The target is UPF0336 protein SLAV_16095.

Target sequence: MALDQTFVGRTYPPTEPYEVGREKIREFAVAVGDENPVYTDPEAAKAFGHQDVIAPPTFVFAITFAAAGQVVEDPQLGLDYSRVVHGDQKFAYVRPVRAGDRLTVTSTIEAVKSLAGNDIIDIRGEVHDESGEHVVTAWTKLVSRAPEEA

Starting minibinder: GKKPLYTLTITFDDKYTTARFFDEDDKLLAEIKLDKNGKVVSKKYFKPPPTGIPAILTKDGELVPIN

Backbone model:
């Protein structure tokens, strides 16, 4: 039941839709200390060509990382969640996330690799809005450390 | 949309968290480094990013503001 190449391409069900609200964006922007007015002031966002306030670039992490949990919880992979740590993160934006978006994330195992007794799992999360338009792709690297054996 | 407008990468090593922003042609727009305490130790801006100032994830998954 070790992680092998046959897991590559495994795709998990889309998440429940997440509705992006202005107040959640504002709360996030305040919490991370990002004072750009495009996150809080619709007039500023419109001046930059956006339909409404947009979310900071890492806002979507909460939903893409939650979706990556489907991989960690997959019993066929046999991962011990207490040994899983987050590695590198990448986002590629087709457009900014904006207030009013209703987003789903579909996660796919893109690569698996073993290195020095650890399993490395690259997870690709495709984020779409309710019309089916692609918004952002997230790549989440997880490292599953091997247990020490007796 | 077809091509990404921009790409953000966040990498971790034993000393730093590094965020890099790239335009649609993979040209580096900005690089920001934080130490293990979340303190910004380097900011380099090569071109203005197309949208706002980014937030940084630590290797523990926490979001840390960038000033």
């Amino acid at each position: 039941m070790a992680l092998d190449q046959t897991f590559v391409g495994r795709t998990y069900p889309p998440t429940e839709p997440y509705e992006v609200g202005r107040e959640k964006i504002r709360e996030f922007a305040v919490a991370v200390g990002d004072e750009n007015p495009v996150y809080t002031d619709p007039e500023a966002a419109k001046a930059f060509g956006h339909q409404d306030v947009i979310a900071p670039p890492t806002f979507v992490f909460a939903i893409t990382f939650a979706a990556a949990g489907q991989v960690v919880e997959d019993p066929q992979l046999g991962l011990d969640y207490s040994r899983v740590v987050h590695g590198d993160q990448k986002f590629a934006y087709v457009r900014p996330v904006r207030a009013g978006d209703r987003l789903t994330v579909t996660s796919t195992i893109e690569a698996v690799k073993s290195l020095a007794g650890n399993d490395i799992i690259d997870i690709r999360g495709e984020v779409h809005d309710e019309s089916g338009e692609h918004v952002v792709t997230a790549w989440t690297k997880l490292v599953s450390r091997a247990p020490e054996e007796a | 949309g077809k091509k990404p407008l921009y790409t953000l990468t966040i990498t971790f090593d034993d000393k730093y968290t590094t965020a890099r922003f790239f335009d649609e042609d993979d040209k580096l727009l900005a690089e920001i480094k934080l130490d293990k305490n979340g303190k910004v130790v380097s900011k380099k801006y090569f071109k203005p990013p197309p949208t706002g100032i980014p937030a940084i994830l630590t290797k523990d998954g926490e979001l840390v503001p960038i000033n």

All structures and binding effects described here are computed, and only experiments could confirm them.

The first step gives the binder histidine in place of Pro54 and isoleucine in place of Leu57. The loop proline only grazes target Pro57, and the leucine, on strand 5, has no lasting target contact. The pair is predicted to improve binding, and this design becomes the reference for further mutations. In a shifted pose, His54 lies against target Asp34, and Ile57 meets target Phe61, His86, Gln89 and Phe91. Binder Phe12 and Lys59 gain backbone hydrogen bonds to target Asp88 and His86, respectively. Covering an aromatic patch probably helps, though neither mutation can be credited alone.

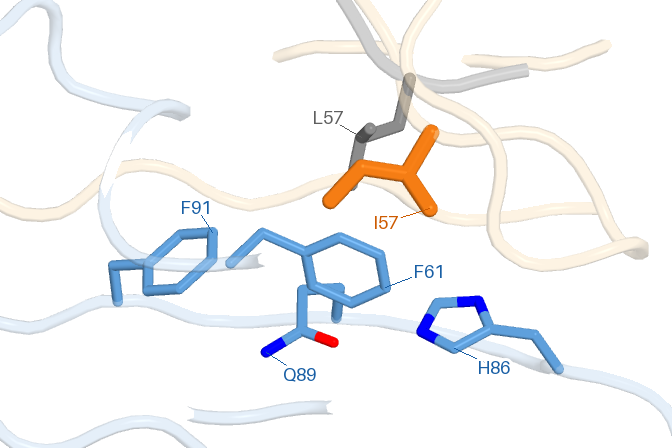
Isoleucine (orange) in place of Leu57 (gray), with target Phe61, His86, Gln89 and Phe91 in blue. Throughout, dashed lines are the polar contacts of just the one model drawn; the description keeps to bonds found in a majority of the models.

Next comes isoleucine in place of Thr51, a binder loop residue resting on target Tyr39 and Pro57. The calculation favors it, and it is kept. Ile51 retains only the Pro57 contact, which binder Phe21 loses. A fully nonpolar side chain may suit the proline ring better.

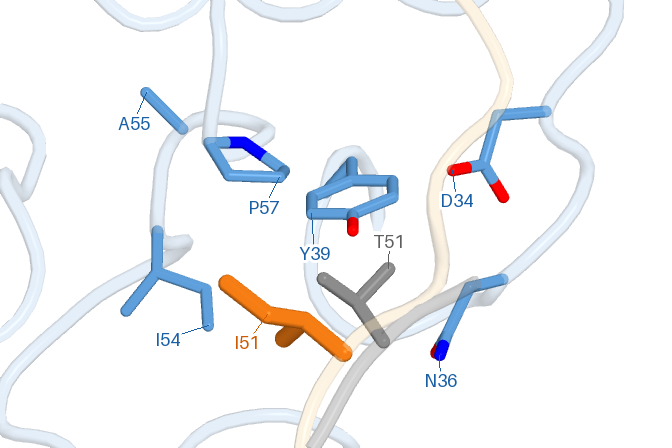
Isoleucine in place of Thr51, near target Tyr39, Ile54 and Pro57.

Serine in place of Phe12 comes with methionine in place of Ile57. Phe12, on binder strand 1, contacts target Gly87 and Asp88, while Ile57 sits on the aromatic patch. The result scores far below the reference. Ser12 hardly reaches Asp88, and Met57 keeps target Phe61 but loses Gln89 and Phe91. Thinner packing at either site could contribute.

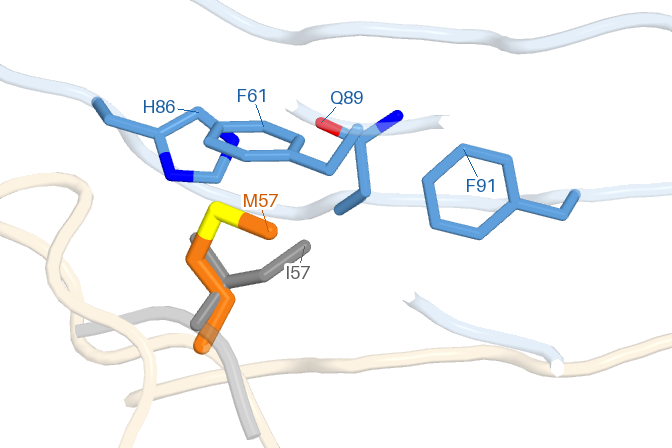
Methionine in place of Ile57, with target Phe61, Gln89 and Phe91.

Proline in place of His54 and leucine in place of Ile57 restore two starting residues. In the reference, His54 hydrogen-bonds to target Asp34 and Ile57 covers the aromatic patch. The reversal is predicted to impair binding. The binder shifts, leaving Pro54 on target Tyr39 and Leu57 just brushing target Asp34 and Asn36, while binder Phe12 loses its hydrogen bond to target Asp88. The replaced pair seems to help seat the binder.

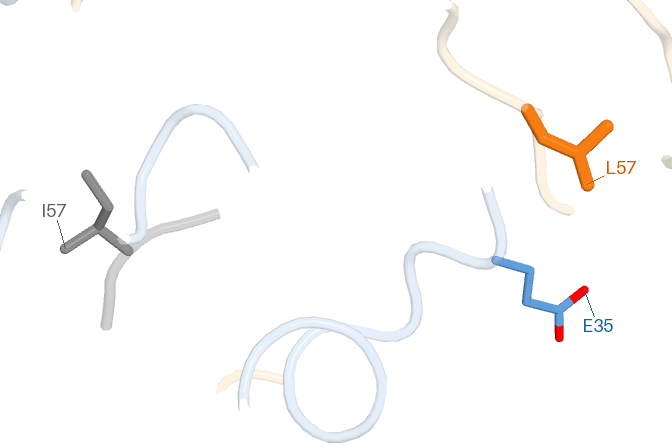
Leucine in place of Ile57 near target Glu35, with the old binder superimposed on the new pose.

The next step puts phenylalanine in place of Leu5 and proline in place of Ile51. Leu5, on strand 1, pairs with the backbone of target Tyr93 and touches Val94; Ile51 rests on target Pro57. The calculation strongly disfavors the combination. Phe5 keeps the pairing and lies against target Tyr93, Val94 and Pro96, while Pro51 trades target Pro57 for Tyr39. That trade or a stiffer loop may be costly, but the bulkier Phe5 could also be responsible.

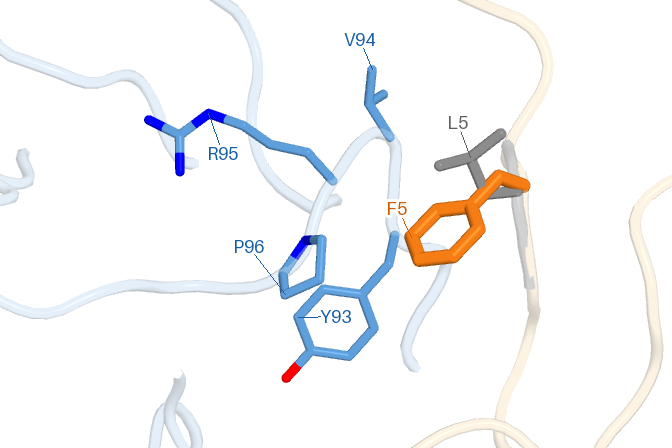
Phenylalanine in place of Leu5, beside target Tyr93, Val94 and Pro96.

Arginine in place of Lys2 alters a residue near the binder's N-terminus that touches target Val94. It scores about level with the reference and is not adopted. Arginine preserves both the charge and the contact, which probably explains the tie.

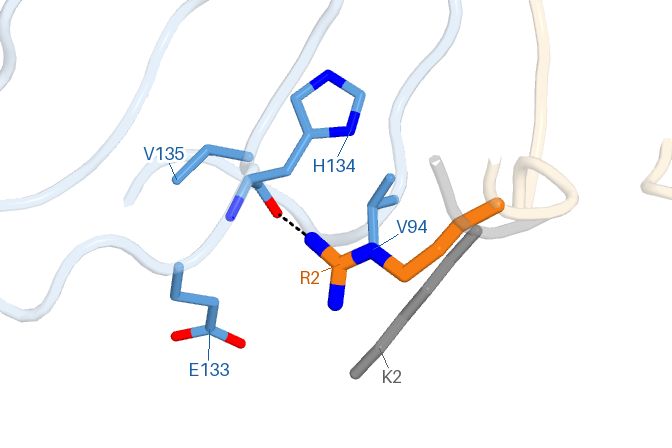
Arginine in place of Lys2, near target Val94 and Glu133.

Tyrosine in place of Pro50 changes a binder loop position with no stable target partner. Binding is predicted to improve, and the mutation joins the reference. Tyr50 leans on target Phe48, hydrogen-bonds to target His50 and makes a backbone hydrogen bond to target Asn36. A ring with a polar tip appears well matched to this aromatic, partly polar surface.

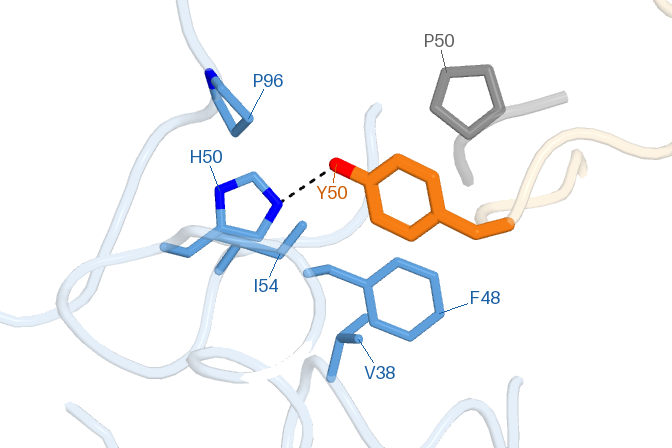
Tyrosine in place of Pro50, with target Val38, Phe48 and His50.

Serine in place of Phe12 returns, now with asparagine in place of Gly61. Phe12 contacts target Gly87 and Asp88; the glycine, on strand 6, skims target Phe61, Phe65 and His86. This design scores far below the reference. Asn61 touches target Phe65 and hydrogen-bonds to His86, but binder Lys59 loses its backbone pairing with that histidine. Binder Tyr50 also loses its bond to target His50, and Ser12 scarcely meets target Asp88. A side chain at position 61 may displace more useful interactions.

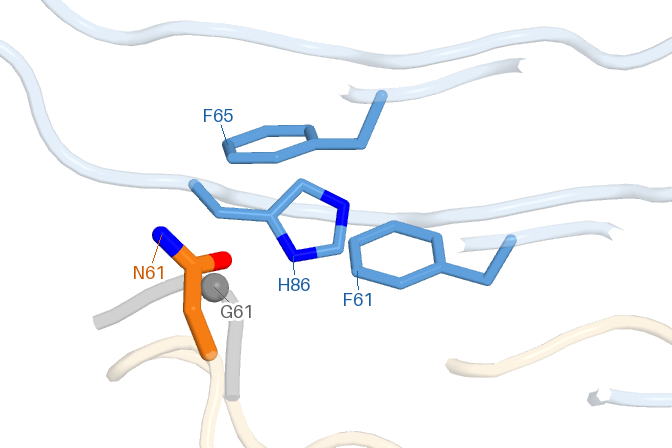
Asparagine in place of Gly61, with target Phe61, Phe65 and His86.

Serine in place of Phe12 is then paired with methionine in place of Phe21, on strand 2. The outgoing rings touch target Gly87 and Asp88, and target Pro57, respectively. The calculation favors this pair, and both carry forward. Ser12 keeps the backbone hydrogen bond to Asp88 and Met21 stays on Pro57, while binder Ile57 loses target Phe91. These contacts do not explain the gain, but the result suggests that serine's earlier setbacks depended on the accompanying mutations.

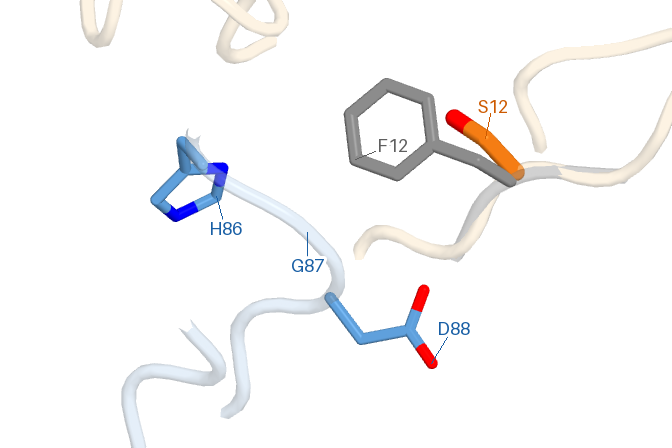
Serine in place of Phe12, beside target His86, Gly87 and Asp88.

Phenylalanine in place of His54 changes the loop residue lying on target Val32 and Asp34. Predicted binding is essentially unchanged, so histidine stays. Phe54 keeps both contacts and adds target Gly33, while binder Lys2 loses target Val94. Histidine's polarity seems dispensable here.

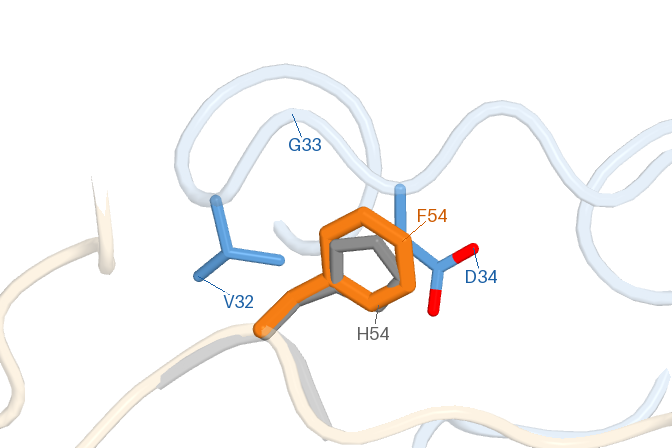
Phenylalanine in place of His54, with target Val32, Gly33 and Asp34.

Phenylalanine in place of Leu8 accompanies aspartate in place of Gly61. Leu8, on strand 1, touches target Pro57 and Phe91 and pairs with the latter's backbone; Gly61 lightly contacts target Phe61, Phe65 and His86. The mutations are predicted to impair binding severely. Phe8 keeps Phe91 but exchanges Pro57 for target Thr58, and Asp61 presses against the glycine's neighbors, hydrogen-bonding to His86. Burying a charge among these rings is a plausible cost, although Phe8 may share the blame.

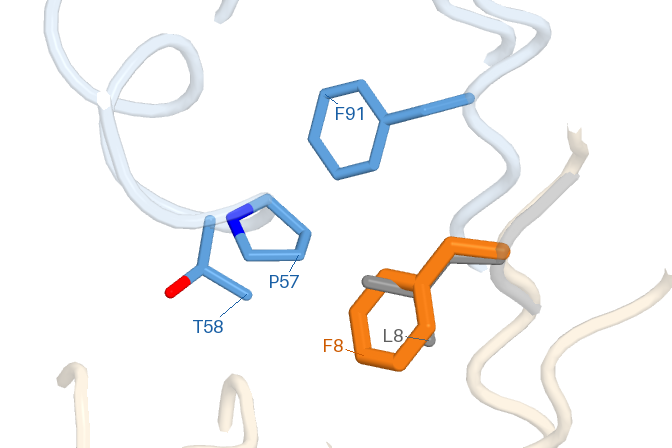
Phenylalanine in place of Leu8, with target Pro57, Thr58 and Phe91.

Lysine in place of Thr7 modifies a strand 1 residue next to target Lys90. The calculation has no clear preference, and the reference stands. Lys7 contacts target Ala92 instead, perhaps swapping one modest contact for another.

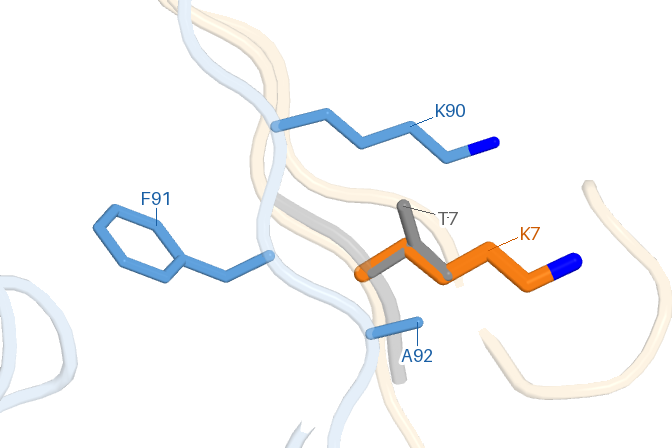
Lysine in place of Thr7, beside target Lys90 and Ala92.

Phenylalanine in place of Tyr6 arrives with proline in place of Phe46. Tyr6, on strand 1, lies against target Tyr93 and pairs with its backbone, whereas loop residue Phe46 has no persistent target contact. The design scores above the reference and replaces it. Phe6 keeps those interactions and adds target Pro57, Pro46 stays off the interface, and binder Tyr50 loses a contact with target Val38. Either a less polar ring or a more rigid loop could account for the gain.

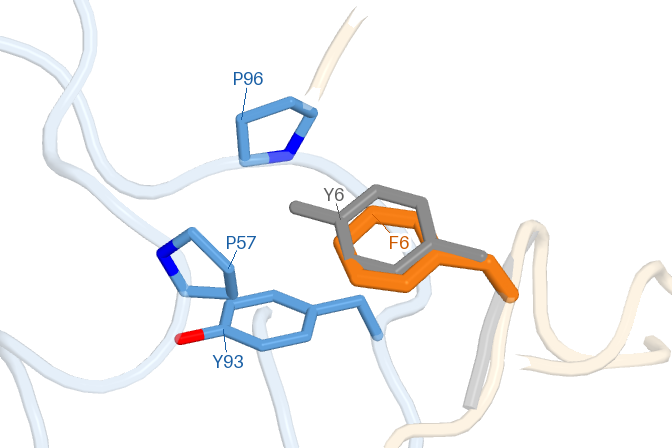
Phenylalanine in place of Tyr6, with target Pro57, Tyr93 and Pro96.

Proline in place of His54 and leucine in place of Ile57 are tried on this newer reference, where His54 touches target Val32 and Asp34, and Ile57 touches target Phe61, His86 and Gln89. The pair is heavily disfavored by the calculation. Both positions keep their partners; binder Leu63 loses target Phe61, and binder Met21 regains target Pro57. Such small contact changes leave the size of the drop unexplained.

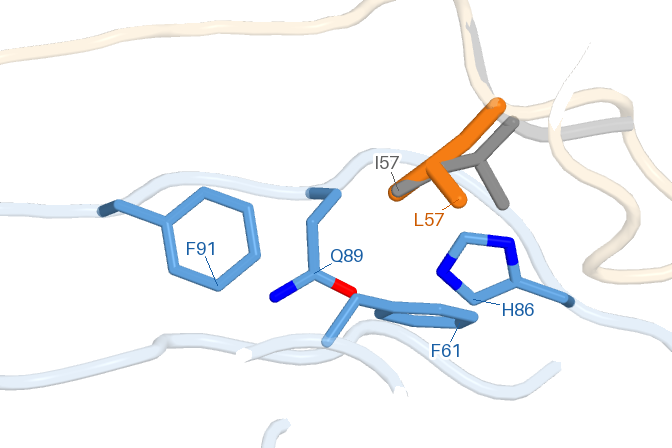
Leucine in place of Ile57, with target Phe61, His86 and Gln89.

Valine in place of Ile51 shortens a loop side chain that touches target Ile54 and Pro57. It scores roughly the same as the reference, which keeps isoleucine. Val51 holds Pro57 and swaps Ile54 for target Tyr39, so a smaller branched hydrophobe appears sufficient.

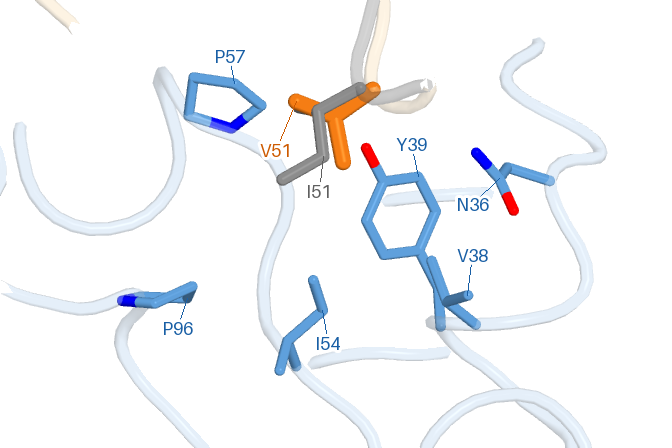
Valine in place of Ile51, near target Tyr39, Ile54 and Pro57.

Serine in place of Ile10 is combined with tyrosine in place of His54. Ile10, on strand 1, pairs with the backbone of target Gln89, and His54 rests on target Val32 and Asp34. Binding is predicted to be greatly impaired. Ser10 keeps the pairing, but Tyr54 loses Val32. Binder Leu8 stops packing against target Phe91, and binder Ile57 moves onto it from His86. Serine may support the strand less well, though its effect cannot be separated from tyrosine's.

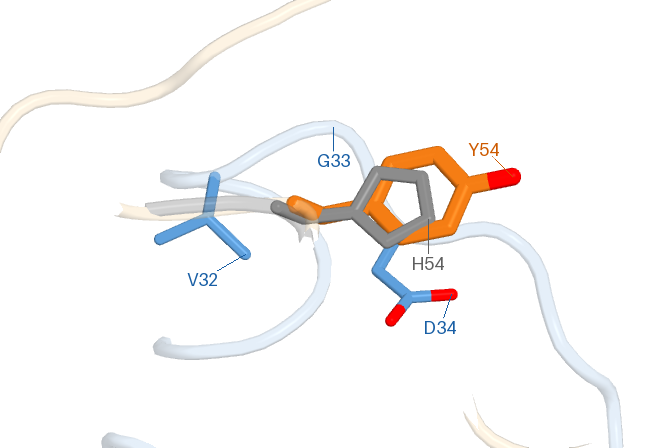
Tyrosine in place of His54, with target Val32, Gly33 and Asp34.

The best design overall is the reference from the thirteenth step, carrying Phe6, Ser12, Met21, Pro46, Tyr50, Ile51, His54 and Ile57. It scores far above the start, and its interface is predicted with confidence.

Its sequence: GKKPLFTLTITSDDKYTTARMFDEDDKLLAEIKLDKNGKVVSKKYPKPPYIGIHAIITKDGELVPIN

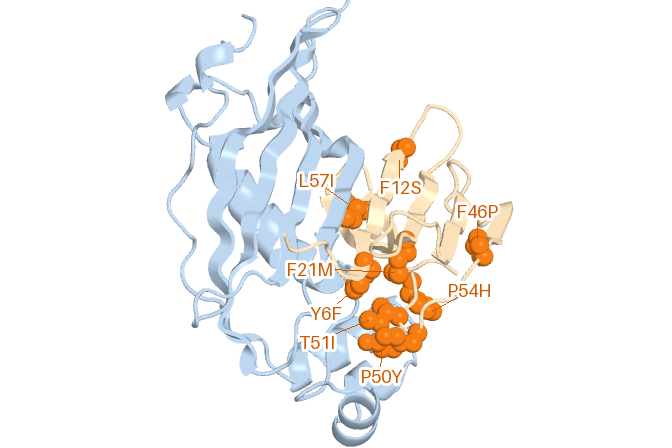
The final complex, with the target pale blue, the binder pale orange and side chains that differ from the start as orange spheres.

The predictions favor a binder whose first strand runs along target Asp88 to Tyr93, held by backbone hydrogen bonds from binder positions 5, 6, 8, 10 and 12. Nonpolar side chains surround target Pro57: phenylalanine at binder position 6, leucine at 8, and isoleucine or valine at 51. Tyrosine at binder position 50 suits target Phe48 and His50. Histidine or phenylalanine at 54 covers target Val32 and Asp34, and isoleucine at 57 fits against target Phe61, His86 and Gln89. Position 12 can do without a ring, at least alongside Met21.

The calculations also favor leaving glycine at binder position 61, since designs with asparagine or aspartate there score poorly despite a new hydrogen bond. Other binder changes to avoid are leucine or methionine at 57, proline at 51 or 54, tyrosine at 54, phenylalanine at 5 or 8, and serine at 10. Each of these warnings comes from paired mutations, so the individual penalties remain uncertain.